User: The target is an ABM domain-containing protein from Clostridia.

Target sequence: MITILAFMKALPGKENELAEVCALLANEVKVNEKGNFMYKVHVAAADPSEFILVEKYEDEQALEIHRNTAYLKEAKVKFQTLLAVPLQLKFLNELE

Starting nanobody, numbered sequentially along the chain: EVQLVESGGGLVQAGGSLRLSCVASGITYDFYLLAWYRQPPGNERDWVATIKLSGTDYADSVKGRFTVSRDNAKNTLYLQMNSLEPEDTATYYCWDDFNDIWGQGTLVTVSS

Predicted starting complex, target first:
């Protein structure tokens, strides 16, 4: 089980559009990726520009499938105009 | 501003060694899924290695000679290159696939 936190910071005025892109992306993951067990977008309670995406994959092969999807590549292009800073990833090992 | 900056390139005799560095600034990396590429003179960029959770994948042409390591405290990815051959002559780049960020590159020249 691989857990990933994706930290995103929306450009001012782009919060709703970022939320929409993430929601569409999450739906594509849910429909197409059997090896994904979680793909949930969160906004920080104290800051509407701060987003955290929580991702869970069965294994590294499931993550590789996700990384090569057309809909993720399309979302990455949109992120270039929506994010204030490059997306930061944190890779977690789940404790027993 | 987020940047990846390569260094450590230079001229080396065949059979020699070099260690390249890729220093990140602007954000902190844990370096999973970052990659090394190289571009030989007059050719396309070729994949060299990718650091992954299960280990590092290497191109067949560099296996056993090149090793990737990282120092998260220094926000740095390394490429140790041993037993260098003239065919290893190239500009070497690190790449953040997720954000599509390339460094400016560092030139390695291996003389015969």
């Amino acid at each position: 089980m691989i857990t990933i936190l994706a930290f995103m910071k929306a450009l001012p005025g782009k919060e709703n559009e970022l939320a929409e892109v993430c929601a569409l992306l999450a739906n594509e993951v849910k429909v197409n990726e059997k090896g994904n067990f979680m793909y949930k977008v969160h906004v920080a309670a104290a800051d509407p520009s701060e987003f955290i995406l929580v991702e869970k994959y069965e294994d590294e092969q499931a993550l590789e499938i996700h990384r090569n999807t057309a809909y993720l590549k399309e979302a990455k292009v949109k992120f270039q105009t929506l994010l204030a800073v490059p997306l930061q990833l944190k890779f977690l090992n789940e404790l027993e | 501003e987020v940047q990846l900056v390569e260094s450590g390139g230079g001229l080396v005799q065949a059979g020699g060694s070099l260690r390249l560095s890729c220093v990140a600034s602007g954000i902190t990396y844990d370096f999973y899924l970052l990659a090394w590429y190289r571009q030989p003179p007059g050719n396309e960029r070729d994949w060299v290695a990718t650091i992954k959770l299960s280990g590092t994948d290497y191109a067949d042409s560099v296996k056993g000679r090149f090793t990737v390591s990282r120092d998260n405290a220094k926000n740095t990815l390394y490429l140790q290159m041993n037993s260098l051959e003239p065919e290893d002559t190239a500009t070497y780049y690190c790449w953040d696939d997720f954000n599509d960020i390339w460094g400016q590159g560092t030139l390695v020249t291996v003389s015969s």

The structures and binding outcomes discussed here are computed predictions, not measurements.

The first round is L53->W/I101->L. In the binder, L53 of CDR2 touches target I2 and F91 and hydrogen-bonds to E60 through its backbone, while I101 of CDR3 rests on target P86. What happens?

Expert: Predicted affinity falls, so the starting design remains the template, the running best. W53 still meets I2 and F91 but loses the E60 bond, and L101 makes no lasting contact. The pose shifts: binder D30 and Y32 find new partners, while L33 leaves target F91 and D97 loses its salt bridge to target K76. Tryptophan's bulk may force the move, though either replacement could contribute.

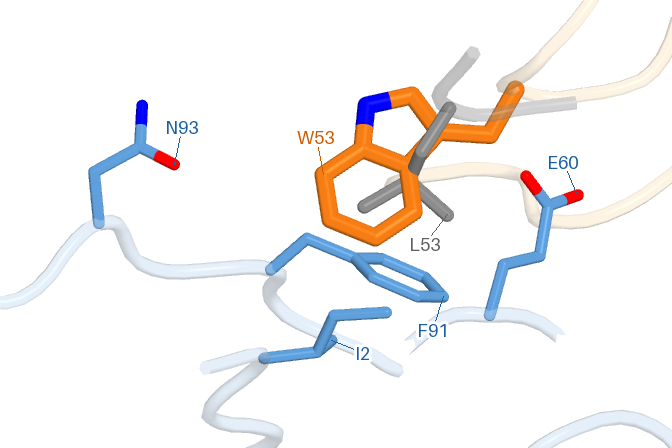
L53->W near target I2, E60, F91 and N93, with the old side chain gray, the new one orange and target residues blue. Here and below, any dashes link polar atoms that lie close in one sampled model; the discussion ignores those that don't recur across predictions.

User: Next is L33->T/I101->F. L33, in CDR1, lies against target R67 and F91, and I101 against P86.

Expert: Again predicted affinity falls, and no reliable pose emerges. Threonine is shorter and more polar than leucine and may cover F91 poorly, but its effect cannot be separated from that of the ring at 101.

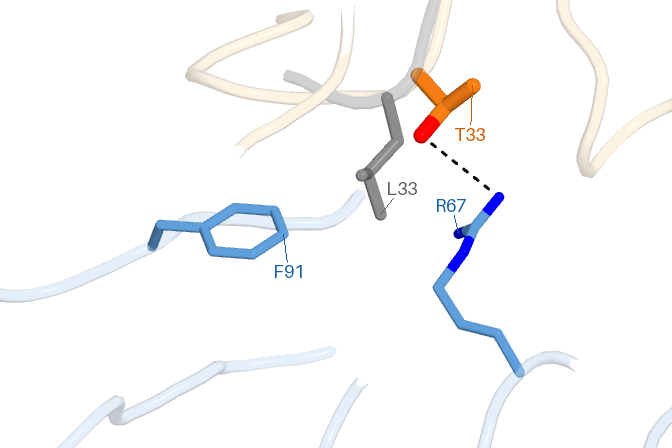
L33->T beside target R67 and F91.

User: What about D97->Q/N99->I in CDR3? D97 forms salt bridges with target R67 and K76. N99 touches target P86 and L87 and hydrogen-bonds to the L87 backbone.

Expert: Predicted affinity falls sharply, and the binder's placement becomes uncertain. Glutamine has no charge, and isoleucine has no side-chain group for hydrogen bonding, so two polar attachments are probably weakened together.

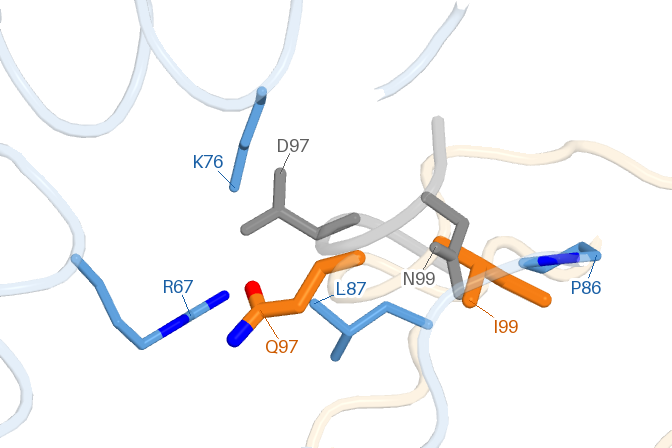
D97->Q/N99->I overlaid on the template's pose, with target R67, K76, P86 and L87.

User: And T28->I/L33->V in CDR1? T28 only grazes target Q88, while L33 contacts R67 and F91.

Expert: There is a large fall in predicted affinity, with no dependable model of the complex. Valine, like threonine earlier, is short and branches close to the backbone, so position 33 may need more reach. I28 could also play a part.

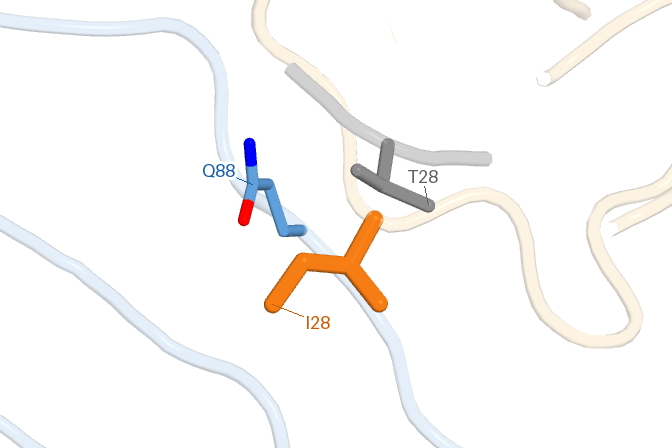
T28->I next to target Q88.

User: Take T28->S/N99->I, changing the residue that brushes target Q88 and the one bonded to the L87 backbone.

Expert: Predicted affinity falls steeply, without a settled pose. Serine is a mild change at a marginal contact, and N99->I has now appeared in two large falls. Losing the asparagine is the likelier cause, though it is not tested alone.

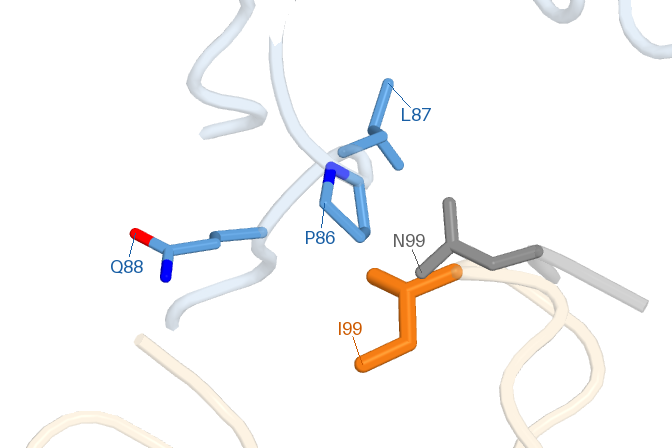
N99->I alongside target P86, L87 and Q88.

User: How does D30->W/Y32->L fare? In CDR1, D30 hydrogen-bonds to the backbone of target F91, and Y32 leans on that same residue.

Expert: Predicted affinity falls a long way, and the binder cannot be placed with confidence. Tryptophan cannot accept a hydrogen bond as aspartate does, and leucine lacks tyrosine's flat ring. The pair plausibly loosens both holds on F91.

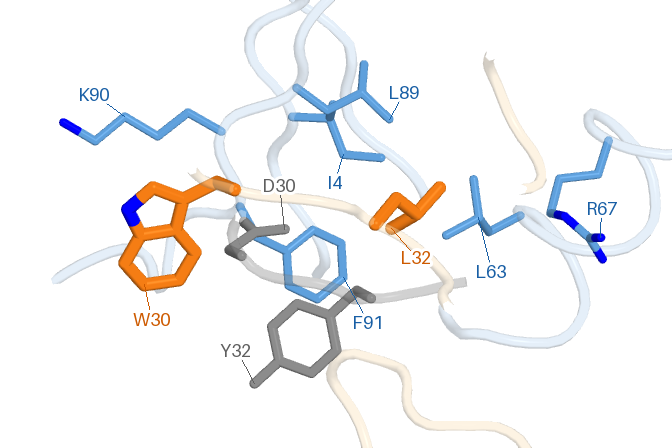
D30->W/Y32->L among target I4, L63, R67, L89, K90 and F91.

User: Now L33->Y/F98->W. L33 touches target R67 and F91, and F98, in CDR3, sits against target L89.

Expert: Predicted affinity rises, and both replacements enter the template. Y33 keeps R67 and F91, extends to target E60, L63 and E64, and hydrogen-bonds to E60. W98 keeps L89 and adds R67 and F91. Binder K52 also gains a salt bridge to E64.

The larger rings appear to fill space between the target's helix and strand. Tyrosine suits this mixed surface, offering a ring to the nonpolar side chains and a hydroxyl to the glutamate. How the gain divides between the replacements is unknown.

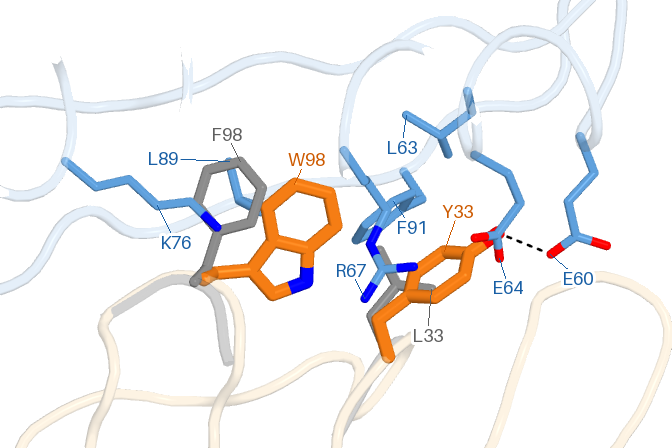
L33->Y/F98->W with target E60, L63, E64, R67, K76, L89 and F91.

User: On that template, what does Y33->F/N99->W do? Y33 has the contacts just described, and N99 still touches target P86 and bonds to L87.

Expert: A large fall in predicted affinity follows. F33 keeps most of its neighbors but loses E64 and the hydrogen bond to E60. W99 touches P86 and L87 without the backbone bond. Binder W98 trades target F91 for L72 and K76, D97 loses its K76 salt bridge, and I101 leaves P86. Nonpolar contact apparently cannot make up for the missing polar links.

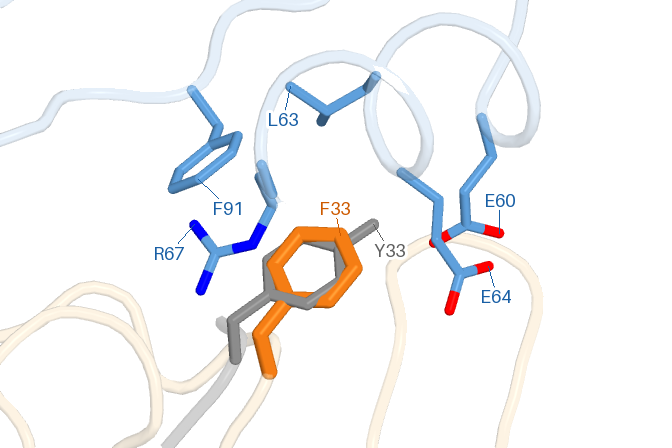
Y33->F near target E60, L63, E64, R67 and F91.

User: Consider K52->S/L53->Q in CDR2. K52 pairs with target E64, and L53 contacts I2, E60 and F91.

Expert: Predicted affinity falls heavily, leaving the pose unresolved. Serine is too short and uncharged to replace the salt bridge, and glutamine brings a polar group to the oily I2 and F91 patch. Either could be costly.

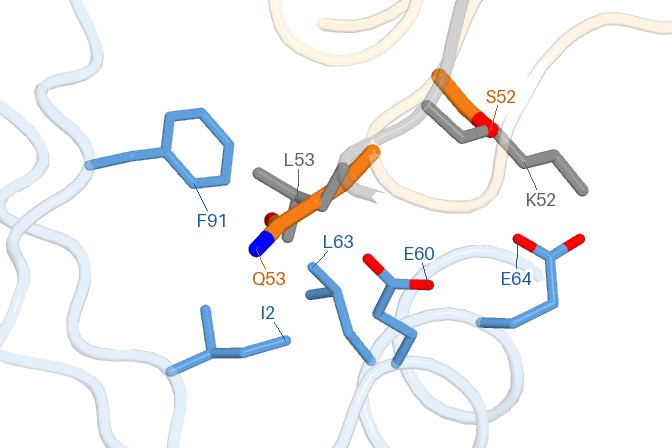
K52->S/L53->Q with target I2, E60, L63, E64 and F91.

User: What of L53->H/N99->P? L53 covers that same target patch, and N99 holds the L87 backbone.

Expert: Here predicted affinity falls sharply, with no trustworthy pose. Histidine is rather polar for I2 and F91. Proline cannot supply asparagine's hydrogen bond and restricts the backbone, which may reshape CDR3.

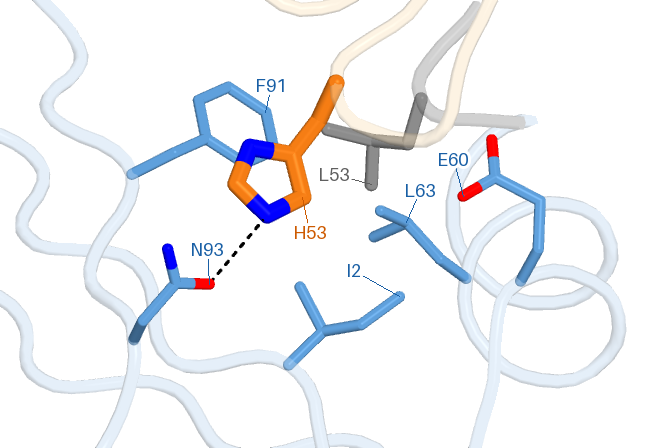
L53->H beside target I2, E60, L63, F91 and N93.

User: Next comes F31->S/Y33->L. Binder F31 has no persistent target contact, while Y33 spans target E60, L63, E64, R67 and F91.

Expert: The fall in predicted affinity is large, and no clear binding arrangement appears. Returning to leucine removes the ring and hydroxyl. However, the starting design has a defined pose with L33, so F31 may matter too, perhaps by supporting CDR1. Its contacts with the target offer no explanation.

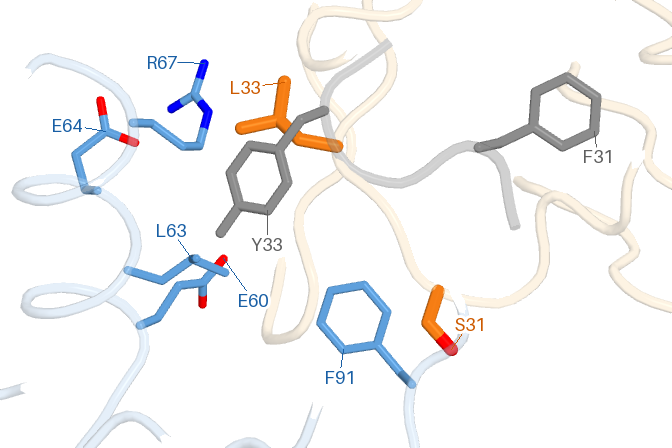
F31->S/Y33->L with target E60, L63, E64, R67 and F91.

User: And D30->V/Y33->M? In this template D30 touches target K90 and F91, with a salt bridge to K90 and a hydrogen bond to the F91 backbone. Y33 bonds to E60.

Expert: Predicted affinity falls far below the template's, and the pose is uncertain. Valine can make neither of aspartate's polar interactions, while methionine offers length without a ring or hydroxyl. The binder probably loses anchors on both strand and helix.

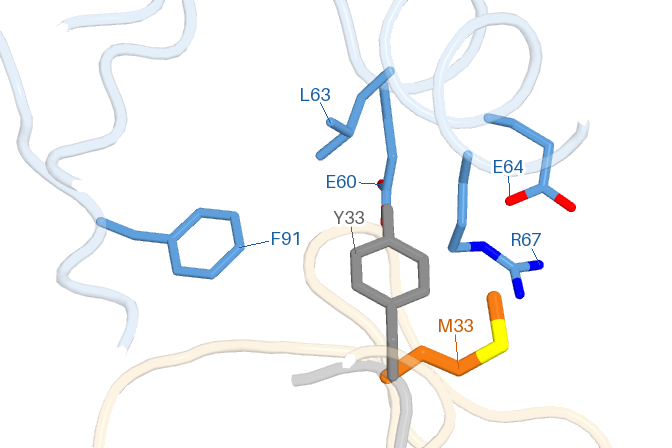
D30->V/Y33->M, showing position 33 with target E60, L63, E64, R67 and F91.

User: What happens with K52->H/D97->Y? K52 pairs with target E64. D97 pairs with R67 and K76, and its backbone also hydrogen-bonds to K76.

Expert: Predicted affinity falls greatly, with no convincing placement. Histidine is shorter than lysine and mostly neutral, and tyrosine is uncharged, so salt bridges are probably lost at both positions. That does not establish which loss matters.

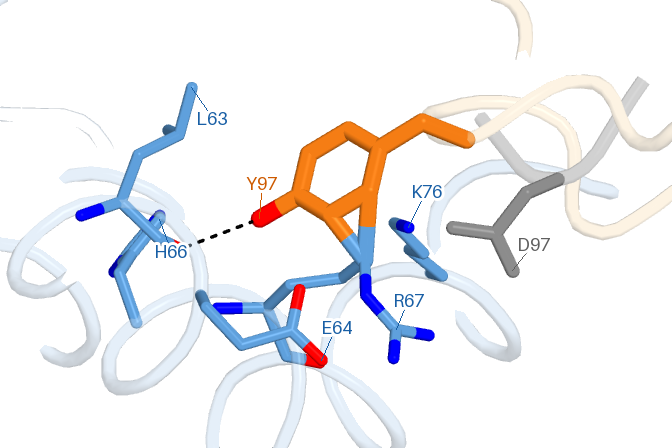
D97->Y near target L63, E64, H66, R67 and K76.

User: Then there is L53->F/D97->F. L53 touches target I2, E60 and F91, with a backbone bond to E60, and D97 pairs with R67 and K76.

Expert: Predicted affinity rises, making this the new template. F53 lies against I2 and F91, without the E60 bond. F97 gives up the salt bridges but contacts R67 and L72 and keeps the backbone bond to K76. Binder D30 loses some contact with F91, and binder K52 now sits near the like-charged R67.

Phenylalanine may suit the patch at 53 by being less bulky than tryptophan and less polar than histidine. At 97, a ring can cover leucine and the flat face of arginine. Neither replacement is isolated, but a charge at 97 is evidently dispensable, so the previous fall may reflect H52 or the tyrosine hydroxyl.

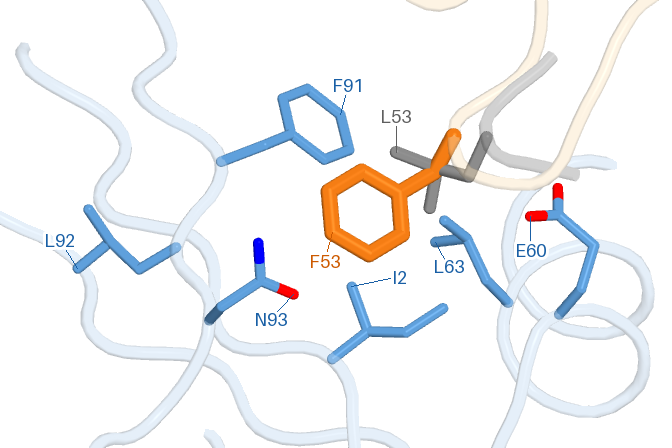
L53->F with target I2, E60, L63, F91, L92 and N93.

User: How about Y32->R/S54->K? Y32 rests on target F91, and S54, in CDR2, hydrogen-bonds to target E60 through both backbone and side chain.

Expert: Predicted affinity falls steeply, and no pose is well supported. Lysine near glutamate might seem attractive, but it is probably too long to reproduce serine's close bonding. Arginine also puts a charge where a ring met F91.

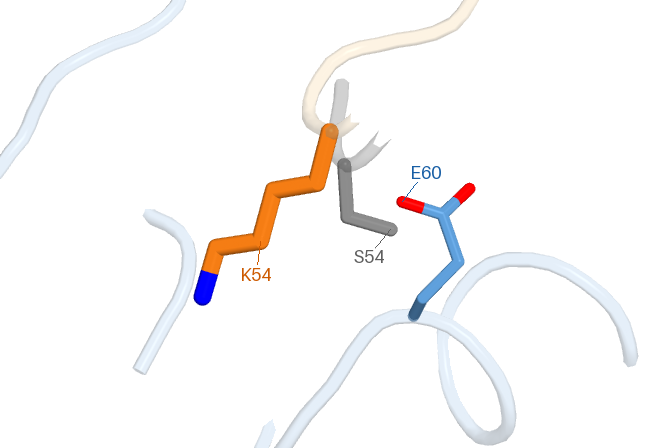
S54->K overlaid on the template's pose, beside target E60.

User: And K52->R/N99->Q? K52 touches target E60, pairs with E64 and lies near R67. N99 bonds to the L87 backbone.

Expert: Although both replacements are conservative, predicted affinity falls sharply and the placement is unreliable. Glutamine's extra carbon may carry its amide past the bonding position, and arginine's broader tip may fit less well near R67.

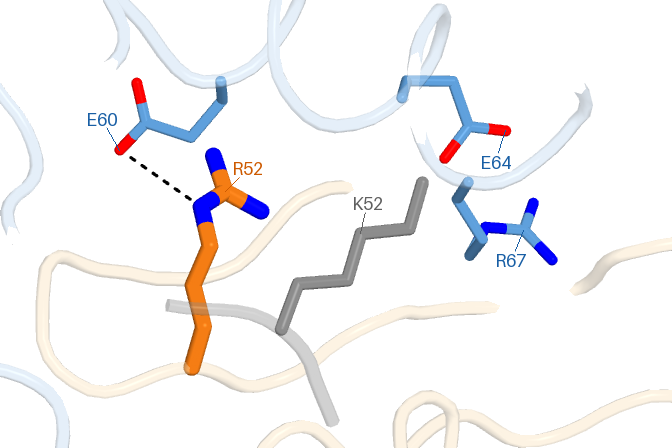
K52->R with target E60, E64 and R67.

User: What does K52->N/F53->L give? K52 bridges to target E64, and F53 covers I2 and F91.

Expert: It gives a large fall in predicted affinity and an ill-defined complex. Leucine served at 53 in earlier templates, so suspicion rests more on asparagine, which lacks lysine's reach and charge. The smaller side chain at 53 may add to the loss.

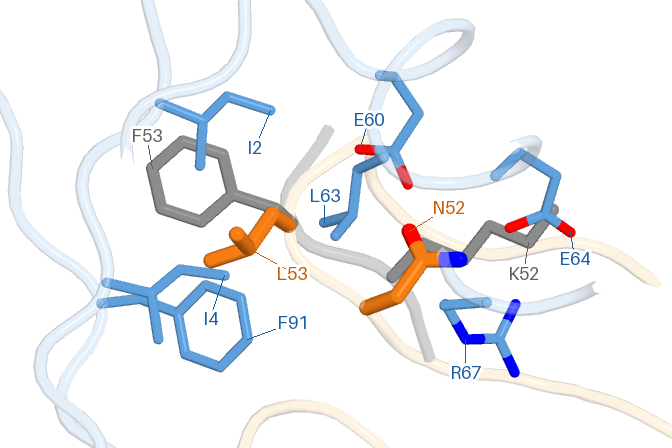
K52->N/F53->L overlaid on the template's pose, with target I2, I4, E60, L63, E64, R67 and F91.

User: Now K52->R/F97->D. K52 meets target E60 and E64, close to R67. F97 touches R67 and L72, with a backbone bond to K76.

Expert: Predicted affinity falls, and the template stands. R52 reproduces lysine's contacts. D97 forms a salt bridge to R67 and keeps the K76 bond but loses L72, while binder F53 gains a backbone bond to E60. The ring at 97 may be worth more than the salt bridge, though R52 could share responsibility. Since R52 allows a pose here, Q99 looks the likelier culprit in the earlier K52->R/N99->Q round.

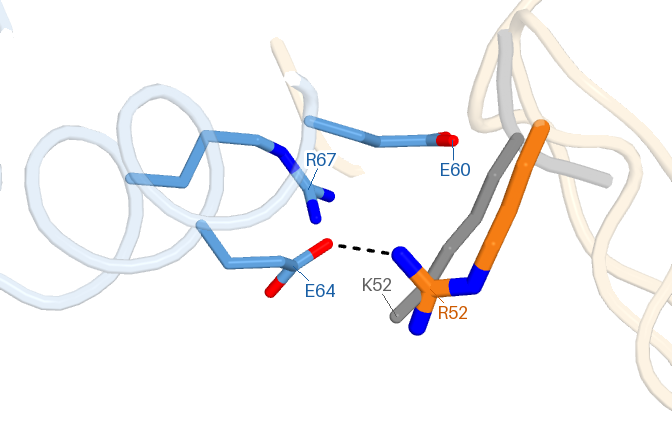
K52->R beside target E60, E64 and R67.

User: Which design is best overall, and what does this target want?

Expert: The best carries L33->Y/L53->F/D97->F/F98->W. Its predicted affinity rises far above the starting design's, although the modelled interface is only moderately confident.

Final sequence: EVQLVESGGGLVQAGGSLRLSCVASGITYDFYYLAWYRQPPGNERDWVATIKFSGTDYADSVKGRFTVSRDNAKNTLYLQMNSLEPEDTATYYCWDFWNDIWGQGTLVTVSS

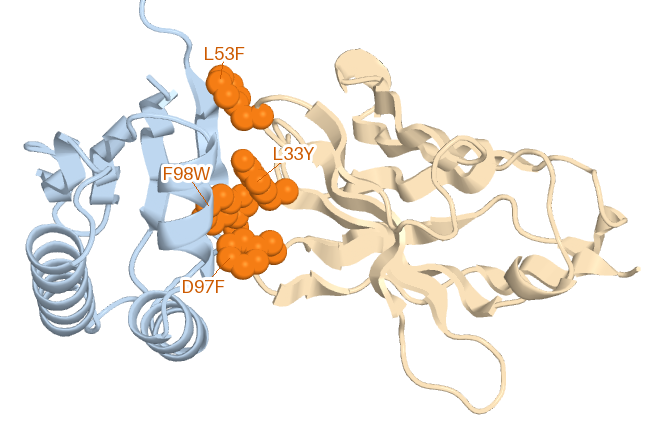
The whole final complex, with the target pale blue, the binder pale orange and side chains that differ from the start as orange spheres.

The predictions favor aromatic side chains around target F91 and R67. Binder Y32 and F53 cover F91, with F53 also reaching I2. W98 spans R67, L89 and F91, F97 covers R67 and L72, and Y33 combines a ring against L63, R67 and F91 with a hydrogen bond to E60.

Around these rings, they favor polar groups of the right length: binder D30 for target K90 and the F91 backbone, K52 for E64, S54 for E60, and N99 for the L87 backbone. Binder I101 adds nonpolar contact with target P86.

They disfavor short side chains or loss of the hydroxyl at binder position 33, polar residues or tryptophan at 53, loss of the positive charge at 52, and every tested substitute for N99. Because the replacements all come in pairs, these preferences for individual positions remain inferences.